# Nanobody designs against an HTH araC/xylS-type domain-containing protein

Our target was an HTH araC/xylS-type domain-containing protein, possibly just one domain of it.

Target sequence: MPEPLGERFAATREWALRRLGEPLTLEALARHAAVSPRTFSRRFLDDTGYTPMQWVMRARVDSARELLERSRRSVEQIAADVGLGTGANLRLHFQRILGTTPSEYRRTFARGEEP

Starting nanobody, numbered sequentially along the chain: EVQLVESGGGLVQAGGSLGLSCSASGLTFFIYDMGWYRQAPGKQREFVARISFAGRTRYADTVKGRFTISRDNAKNTVYLQMNSLKPEDTAVYYCSSSDFGGQSYWGQGTLVTVSS

Backbone model:
């Protein structure tokens, strides 16, 4: 019986969102979903248009965006907190995914603009 | 084709409450950020609230504490609960969605009128 699109792997997505600061591997995600890694990857891509690890990266950048908005933590501290390791890695993925730098994002938010 | 359809607008007295809904189709809803904007007559469209695909929210300063954005991924719907309404909240309210690449989709708008 096929699950509704938004419900398949919903529990695994919520589980991962609570653990962004920890190592998250394809194998761990597939284990939580009780399917093989190959099956998980294929179905996840069908459901979302992203590979599981691309989706995790986007979730980490979203978490970083929130910390930039509501805290004065450094880019280096935020990178560690959200599971991206280094400030350099956060800057790279933040630019790739959101099209701006963490510093410019924070500056835009401080002016009350929606970046 | 992406379609966003707002509902729930109407006339309400100052101090009252009103709930807006936005139904989405033609997209994989749970991966999108969703938001609400508003445009009063003669003014530019302004940001009201956003909820990310992961459930993280942001509000304009003018509505903090009074408005609540939420989403139901199973129903492909985003909501805006508006409490303690003021005449200044009178506007056409627009639902929006965006992907991570910054492309935005917009609904047709629903009119909210707050009378004193």
């Amino acid at each position: 019986m096929p699950e509704p699109l938004g419900e398949r792997f919903a529990a695994t997505r919520e589980w991962a969102l609570r653990r962004l600061g920890e190592p998250l591997t394809l194998e761990a995600l597939a284990r939580h979903a009780a399917v093989s890694p190959r099956t998980f990857s294929r179905r996840f891509l069908d459901d979302t248009g992203y590979t599981p690890m691309q989706w995790v990266m986007r979730a980490r950048v979203d978490s970083a965006r929130e910390l930039l908005e509501r805290s004065r933590r450094s880019v280096e501290q935020i990178a560690a907190d959200v599971g991206l390791g280094t400030g350099a890695n956060l800057r790279l993925h933040f630019q790739r995914i959101l099209g701006t730098t963490p510093s410019e994002y924070r500056r835009t938010f401080a002016r009350g603009e929606e970046p | 084709e992406v379609q966003l359809v707002e509902s729930g607008g109407g006339l309400v007295q100052a101090g009252g409450s009103l709930g807006l809904s936005c139904s989405a189709s033609g997209l994989t809803f749970f991966i999108y950020d969703m938001g609400w904007y508003r445009q009063a007559p003669g003014k530019q469209r302004e940001f009201v609230a956003r909820i990310s695909f992961a459930g993280r929210t942001r509000y304009a300063d003018t509505v903090k504490g009074r408005f609540t954005i939420s989403r139901d991924n199973a129903k492909n719907t985003v909501y805006l609960q508006m409490n303690s309404l003021k005449p200044e909240d009178t506007a056409v309210y627009y639902c929006s969605s965006s992907d991570f690449g910054g492309q935005s989709y917009w609904g047709q708008g629903t009119l909210v009128t707050v009378s004193s």

All structures and binding outcomes here were predicted by computer, and none was checked by experiment.

## 1. I31M and F53W

We began with two hydrophobic binder residues: Ile31 in CDR1 lay against target Thr48, and Phe53 in CDR2 against target Trp55, Arg58, Ala59 and Asp62. Against the starting design, the swaps were predicted to leave a far poorer binder. No reliable pose emerged. Tryptophan may have been too bulky, though methionine could also have been responsible.

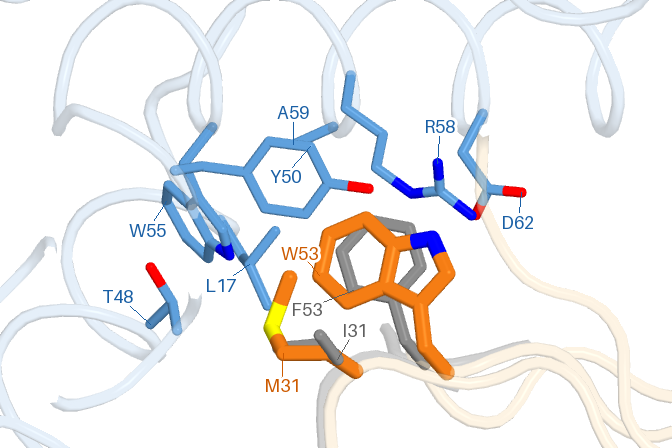
F53W and I31M near target Thr48, Trp55 and Arg58, with old side chains gray, new ones orange and target residues blue. The close-ups each come from a single predicted structure, whose polar contacts are dashed; the text follows the consensus of the predictions, so the two can differ.

## 2. F30Y, D33N and R58H

In CDR1, Phe30 touched target Gly6, Arg13, Asp47 and Thr48, while Asp33 paired with target Arg65. The binder's Arg58, in CDR2, met target Phe109, Glu114 and the Glu113 backbone. With these swaps, the modelled complex weakened sharply. Its pose became uncertain, perhaps because two salt bridges lost their charged partners.

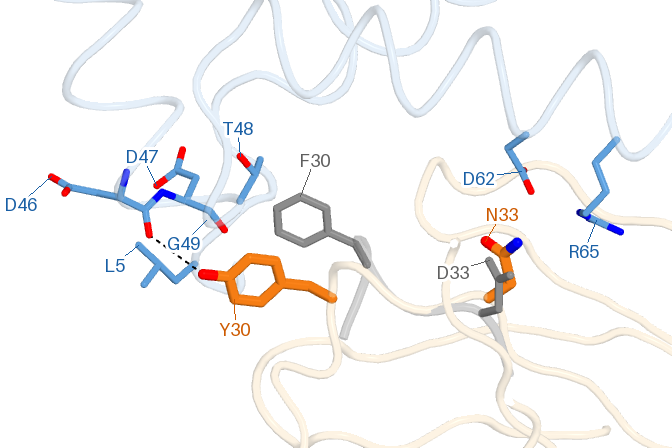
F30Y and D33N beside target Asp47, Thr48 and Arg65.

## 3. T28W and R58Y

Binder Thr28, in CDR1, only grazed target Leu5 and Asp47, whereas binder Arg58 formed a salt bridge with target Glu114. Of the two designs, the better predicted binder was the starting one, by far. The variant had no dependable placement, and like histidine, tyrosine could not readily replace arginine's charge.

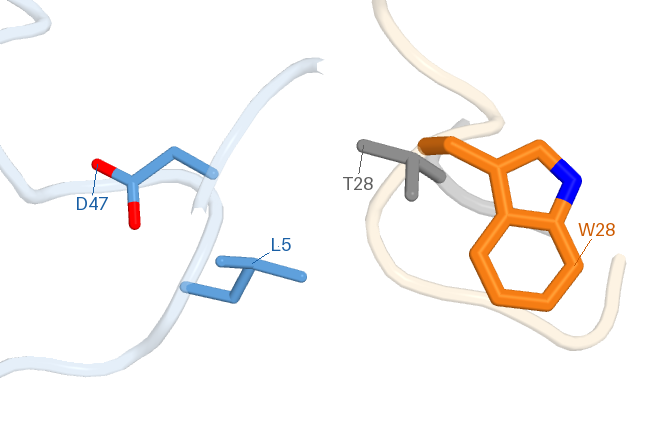
T28W, overlaid on the earlier pose, near target Leu5 and Asp47.

## 4. T28R, F30M and R56H

Alongside binder Thr28 and Phe30, this design changed CDR2's Arg56, which had salt bridges to target Asp62 and Glu66. Against the starting design, the swaps were predicted to give a far better binder, which became the current lead.

Arg28 reached the target's Asp46 backbone with a hydrogen bond and rested on its Thr48. Met30 kept the old contacts except target Arg13, His56 hydrogen-bonded to both acids, and binder Arg50 gained a hydrogen bond to target Tyr105. The new backbone anchor plausibly helped, but no swap was tested alone.

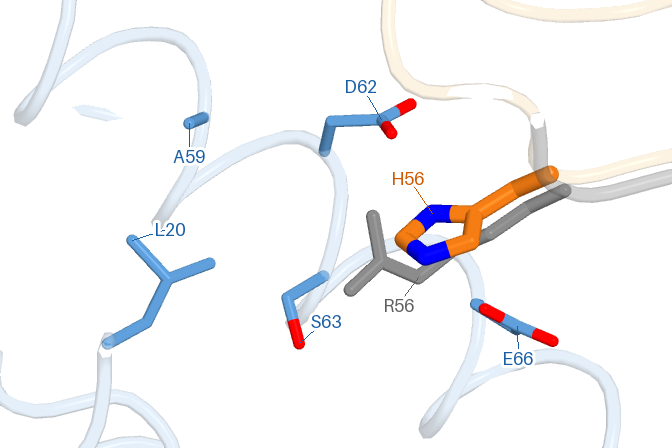
R56H beside target Asp62, Ser63 and Glu66.

## 5. R28K and F100D

Binder Arg28 held that backbone bond, and CDR3's Phe100 lay against target Arg58, Asp62, Ile97 and Leu98. Owing to this pair, the predicted complex strengthened, and we carried both swaps forward as the current lead.

Lys28 kept the bond and also touched target Asp47. Asp100 formed a salt bridge with target Arg58 and a hydrogen bond with target Tyr50, while the binder's Ile31 backbone bonded to that same arginine. This patch seemed to favor polar partners over hydrophobic cover, although lysine may have contributed too.

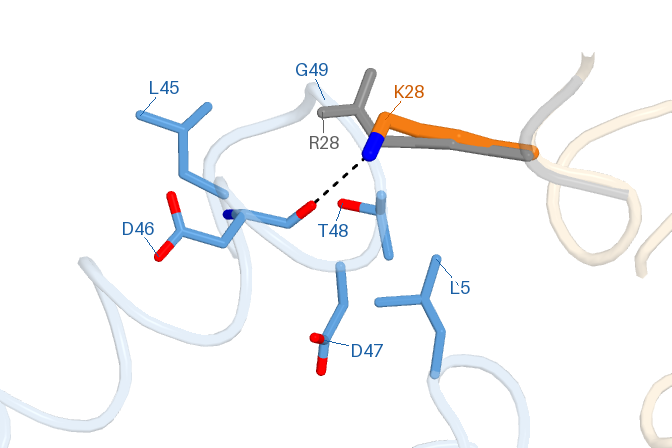
R28K beside target Asp46, Asp47 and Thr48.

## 6. R50N and R58H

Both CDR2 arginines paired with target Glu114, and binder Arg50 also reached target Glu69 and Tyr105. Between the current lead and this variant, predictions strongly preferred the lead. The variant found no credible pose, probably because those glutamates lost their positive partners.

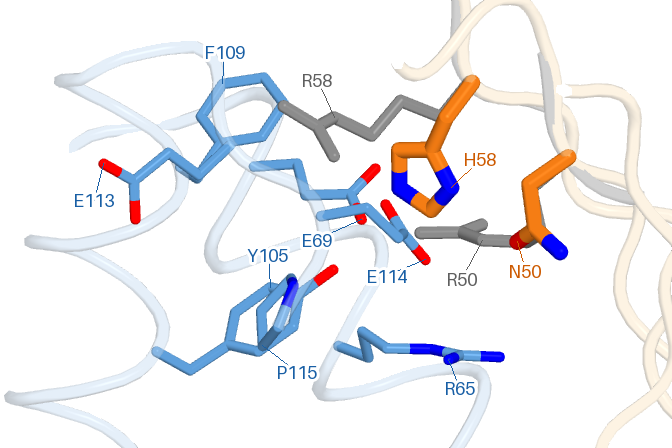
R58H and R50N, overlaid on the earlier pose, near target Glu69, Tyr105 and Glu114.

## 7. R50Y and F53K

Here we changed binder Arg50, between the two target glutamates, and binder Phe53, against target Trp55. Relative to the current lead, this was predicted to be a much poorer binder. Its placement was unresolved. The swaps may have removed a useful charge while adding an unwelcome one near target Arg58.

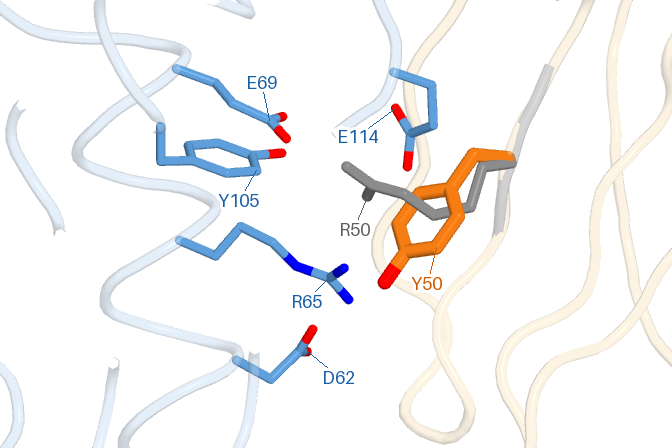
R50Y, overlaid on the earlier pose, near target Arg65, Glu69 and Glu114.

## 8. D33W, S52D and D100V

Binder Asp33 and Asp100 paired with target Arg65 and Arg58, respectively, and CDR2's Ser52 hydrogen-bonded to target Asp62. With all three replaced, the computed complex weakened greatly. No pose was trustworthy. Likely costs included two lost salt bridges and one acid facing another.

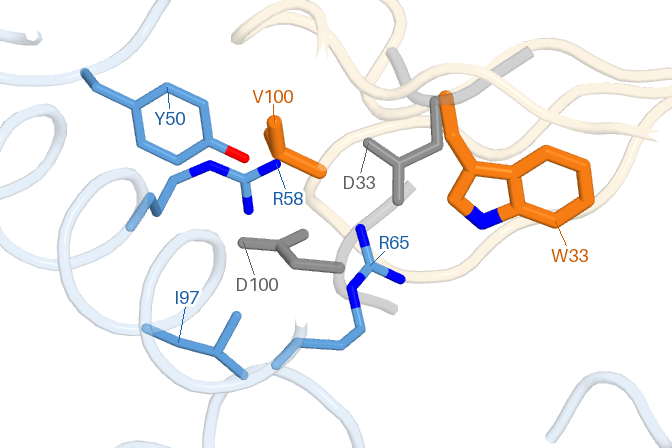
D100V and D33W, overlaid on the earlier pose, near target Tyr50, Arg58 and Arg65.

## 9. D33Y, S52N and F53S

These three binder residues all sat near target Asp62, with Asp33 bridging to target Arg65. Of lead and variant, the lead was expected to bind far better. The model could not place the variant reliably. Serine would have covered little of phenylalanine's footprint, and tyrosine offered no negative charge.

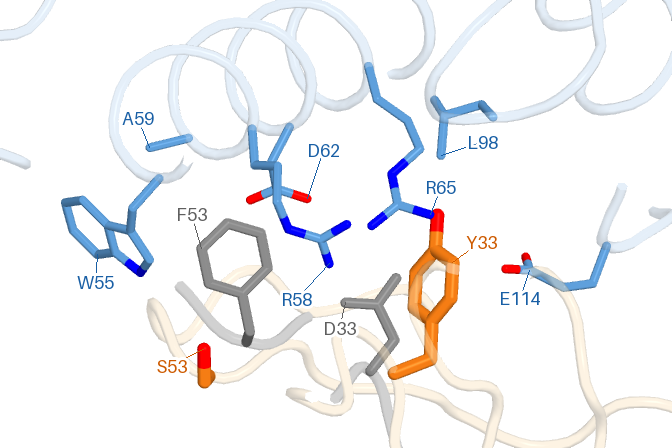
F53S and D33Y, overlaid on the earlier pose, near target Trp55, Asp62 and Arg65.

## 10. I31F, D33G and T57I

Binder Ile31 touched target Thr48, Tyr50 and Arg58, Asp33 held its salt bridge, and CDR2's Thr57 just brushed target Glu69. Against the current lead, the swaps left a far poorer predicted binder. Again there was no secure pose. Every replacement of Asp33 had ended this way, suggesting its charge mattered, though other swaps always came along.

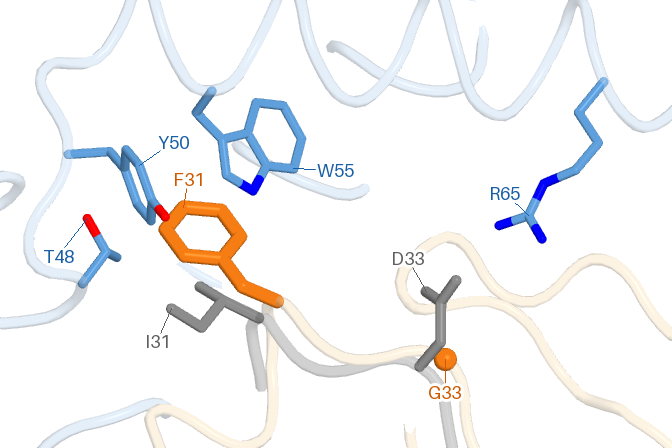
I31F and D33G near target Thr48, Tyr50 and Arg65.

## 11. I31E, F53M and D100E

All three original binder residues contacted target Arg58, and Phe53 also lay on target Trp55. Owing to these swaps, the modelled complex weakened substantially. Without a reliable pose, the cause stayed open, but even hydrophobic methionine may have been a poor substitute for a flat ring.

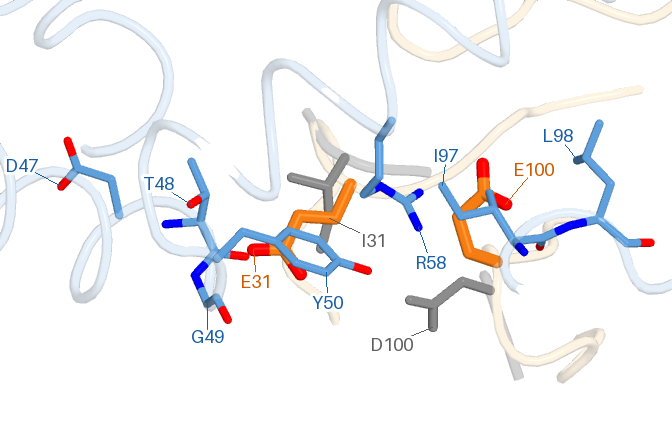
D100E and I31E, overlaid on the earlier pose, near target Thr48, Tyr50 and Arg58.

## 12. R50E, S52D and F53D

Binder Arg50 faced target Glu69 and Glu114, while Ser52 and Phe53 met target Asp62. Of the two designs, the current lead was much the better predicted binder. The variant had no convincing pose, plausibly because three new acids faced an already acidic surface.

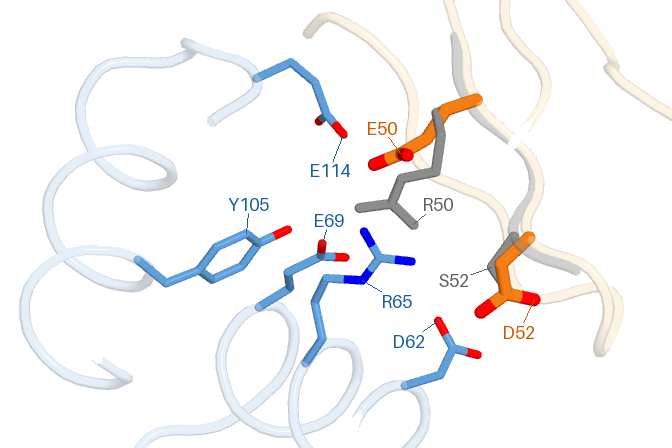
R50E and S52D, overlaid on the earlier pose, near target Asp62, Glu69 and Glu114.

## 13. M30Y and I31A

In the current lead, binder Met30 touched only target Gly6, and Ile31 rested on target Thr48 and Tyr50. Against that lead, the pair was predicted to give a poorer binder, though the drop was less severe than earlier ones. Tyr30 added target Arg13, and Ala31 kept isoleucine's partners, including the backbone bond. These contacts did not explain the decline.

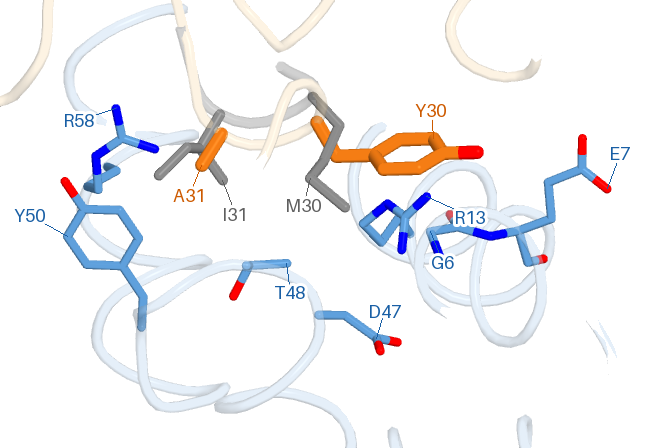
M30Y and I31A near target Gly6, Arg13, Thr48 and Tyr50.

## 14. K28P, M30F and D100L

Binder Lys28 bonded to the target's Asp46 backbone, Met30 touched its Gly6, and Asp100 bonded to its Tyr50 and Arg58. With these swaps, the predicted complex weakened considerably. Pro28 made only glancing contact, Phe30 spread across more target residues, and Leu100 rested on target Tyr50, Arg58 and Ile97. Extra packing apparently could not repay the lost polar bonds.

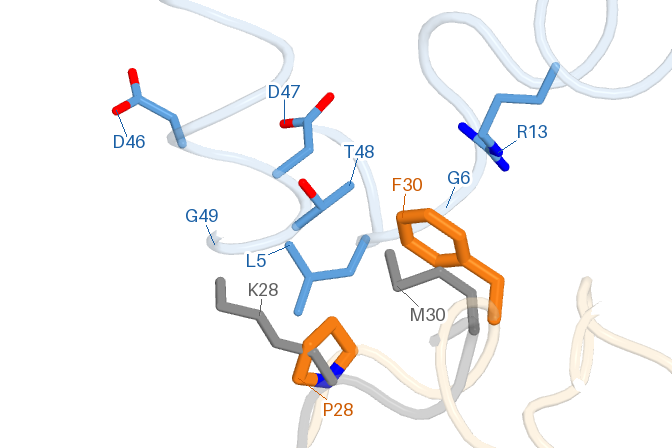
M30F and K28P near target Gly6, Arg13, Asp46 and Asp47.

## 15. M30F, H56F and D100F

Next, phenylalanine replaced binder Met30, by target Gly6; His56, bonded to target Asp62 and Glu66; and Asp100, paired with target Arg58. Between the two designs, the computed advantage lay heavily with the current lead. All three rings found surfaces to rest on, but the polar bonds at binder positions 56 and 100 vanished, as did Ile31's backbone bond. Those losses probably outweighed the packing.

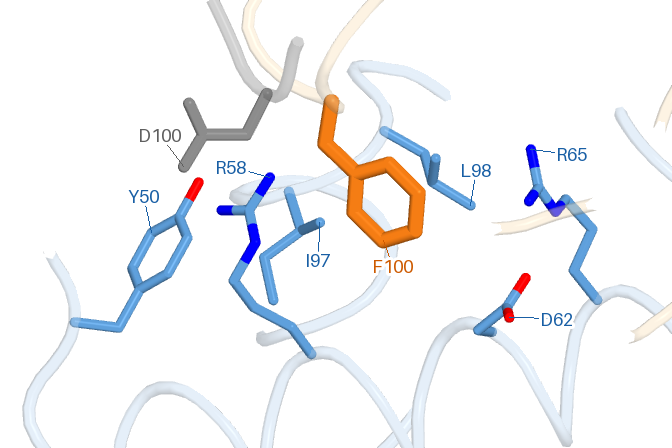
D100F near target Tyr50, Arg58, Ile97 and Leu98.

## 16. K28T, M30F and H56F

This design kept binder Asp100 but changed Lys28, anchored to target Asp46; Met30, by target Gly6; and His56, between the two target acids. Against the current lead, it was predicted to be a far poorer binder. Thr28 lost the anchor, Phe30 packed more widely, and Phe56 kept its neighbors without hydrogen bonds. Retaining Asp100 was evidently not enough.

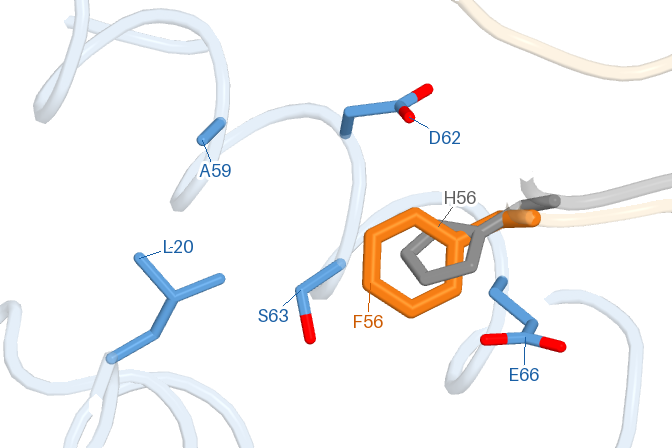
H56F beside target Asp62, Ser63 and Glu66.

## 17. H56Q and D100E

Binder His56 bonded to target Asp62 and Glu66, and Asp100 to target Tyr50 and Arg58. Owing to these conservative swaps, the modelled complex weakened sharply. Gln56 reached only Glu66. Glu100 kept the Tyr50 bond and touched target Ile97, but lost the salt bridge, even as binder Asp33 gained one with target Arg58. Side-chain length and shape seemed to matter as well as polarity.

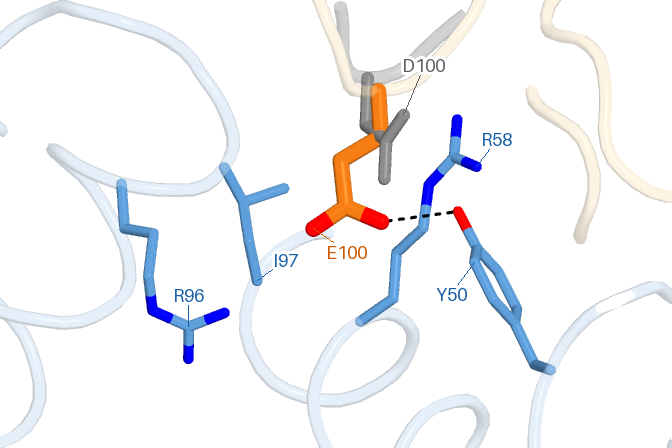
D100E near target Tyr50, Arg58 and Ile97.

## What this target wants

The best design overall was design 5, carrying T28K, F30M, R56H and F100D. Its interface was confidently modelled, and it was predicted to bind far better than the start.

Final sequence: EVQLVESGGGLVQAGGSLGLSCSASGLKFMIYDMGWYRQAPGKQREFVARISFAGHTRYADTVKGRFTISRDNAKNTVYLQMNSLKPEDTAVYYCSSSDDGGQSYWGQGTLVTVSS

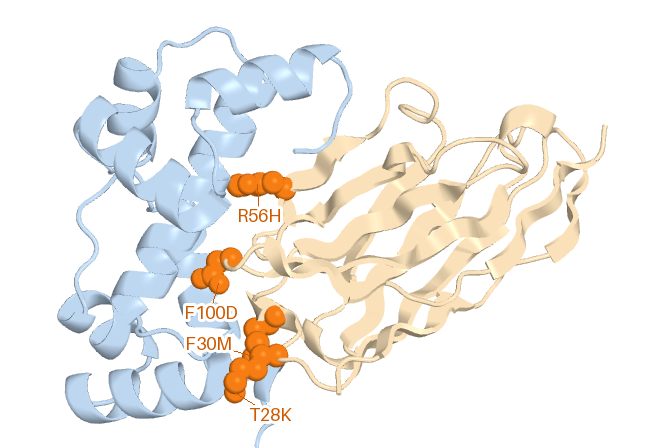
The final complex, target pale blue and binder pale orange, with side chains changed from the start as orange spheres.

Because swaps always came in groups, each position's preference remains an inference. The predictions favored matched charges: binder Asp33 for target Arg65, a short acid at binder position 100 for target Arg58 and Tyr50, and binder Arg50 and Arg58 for the patch around target Glu69 and Glu114.

They also favored hydrogen-bond donors with the right reach: lysine or arginine at binder position 28 for the target's Asp46 backbone, Ser52 for its Asp62, and His56 for its Asp62 and Glu66. For packing, they favored binder Phe53 against target Trp55, with Met30 and Ile31 in CDR1.

The changes to avoid, by these predictions, were removing those charges, replacing binder Phe53, adding acids opposite the target's own, and trading polar bonds for more hydrophobic contact.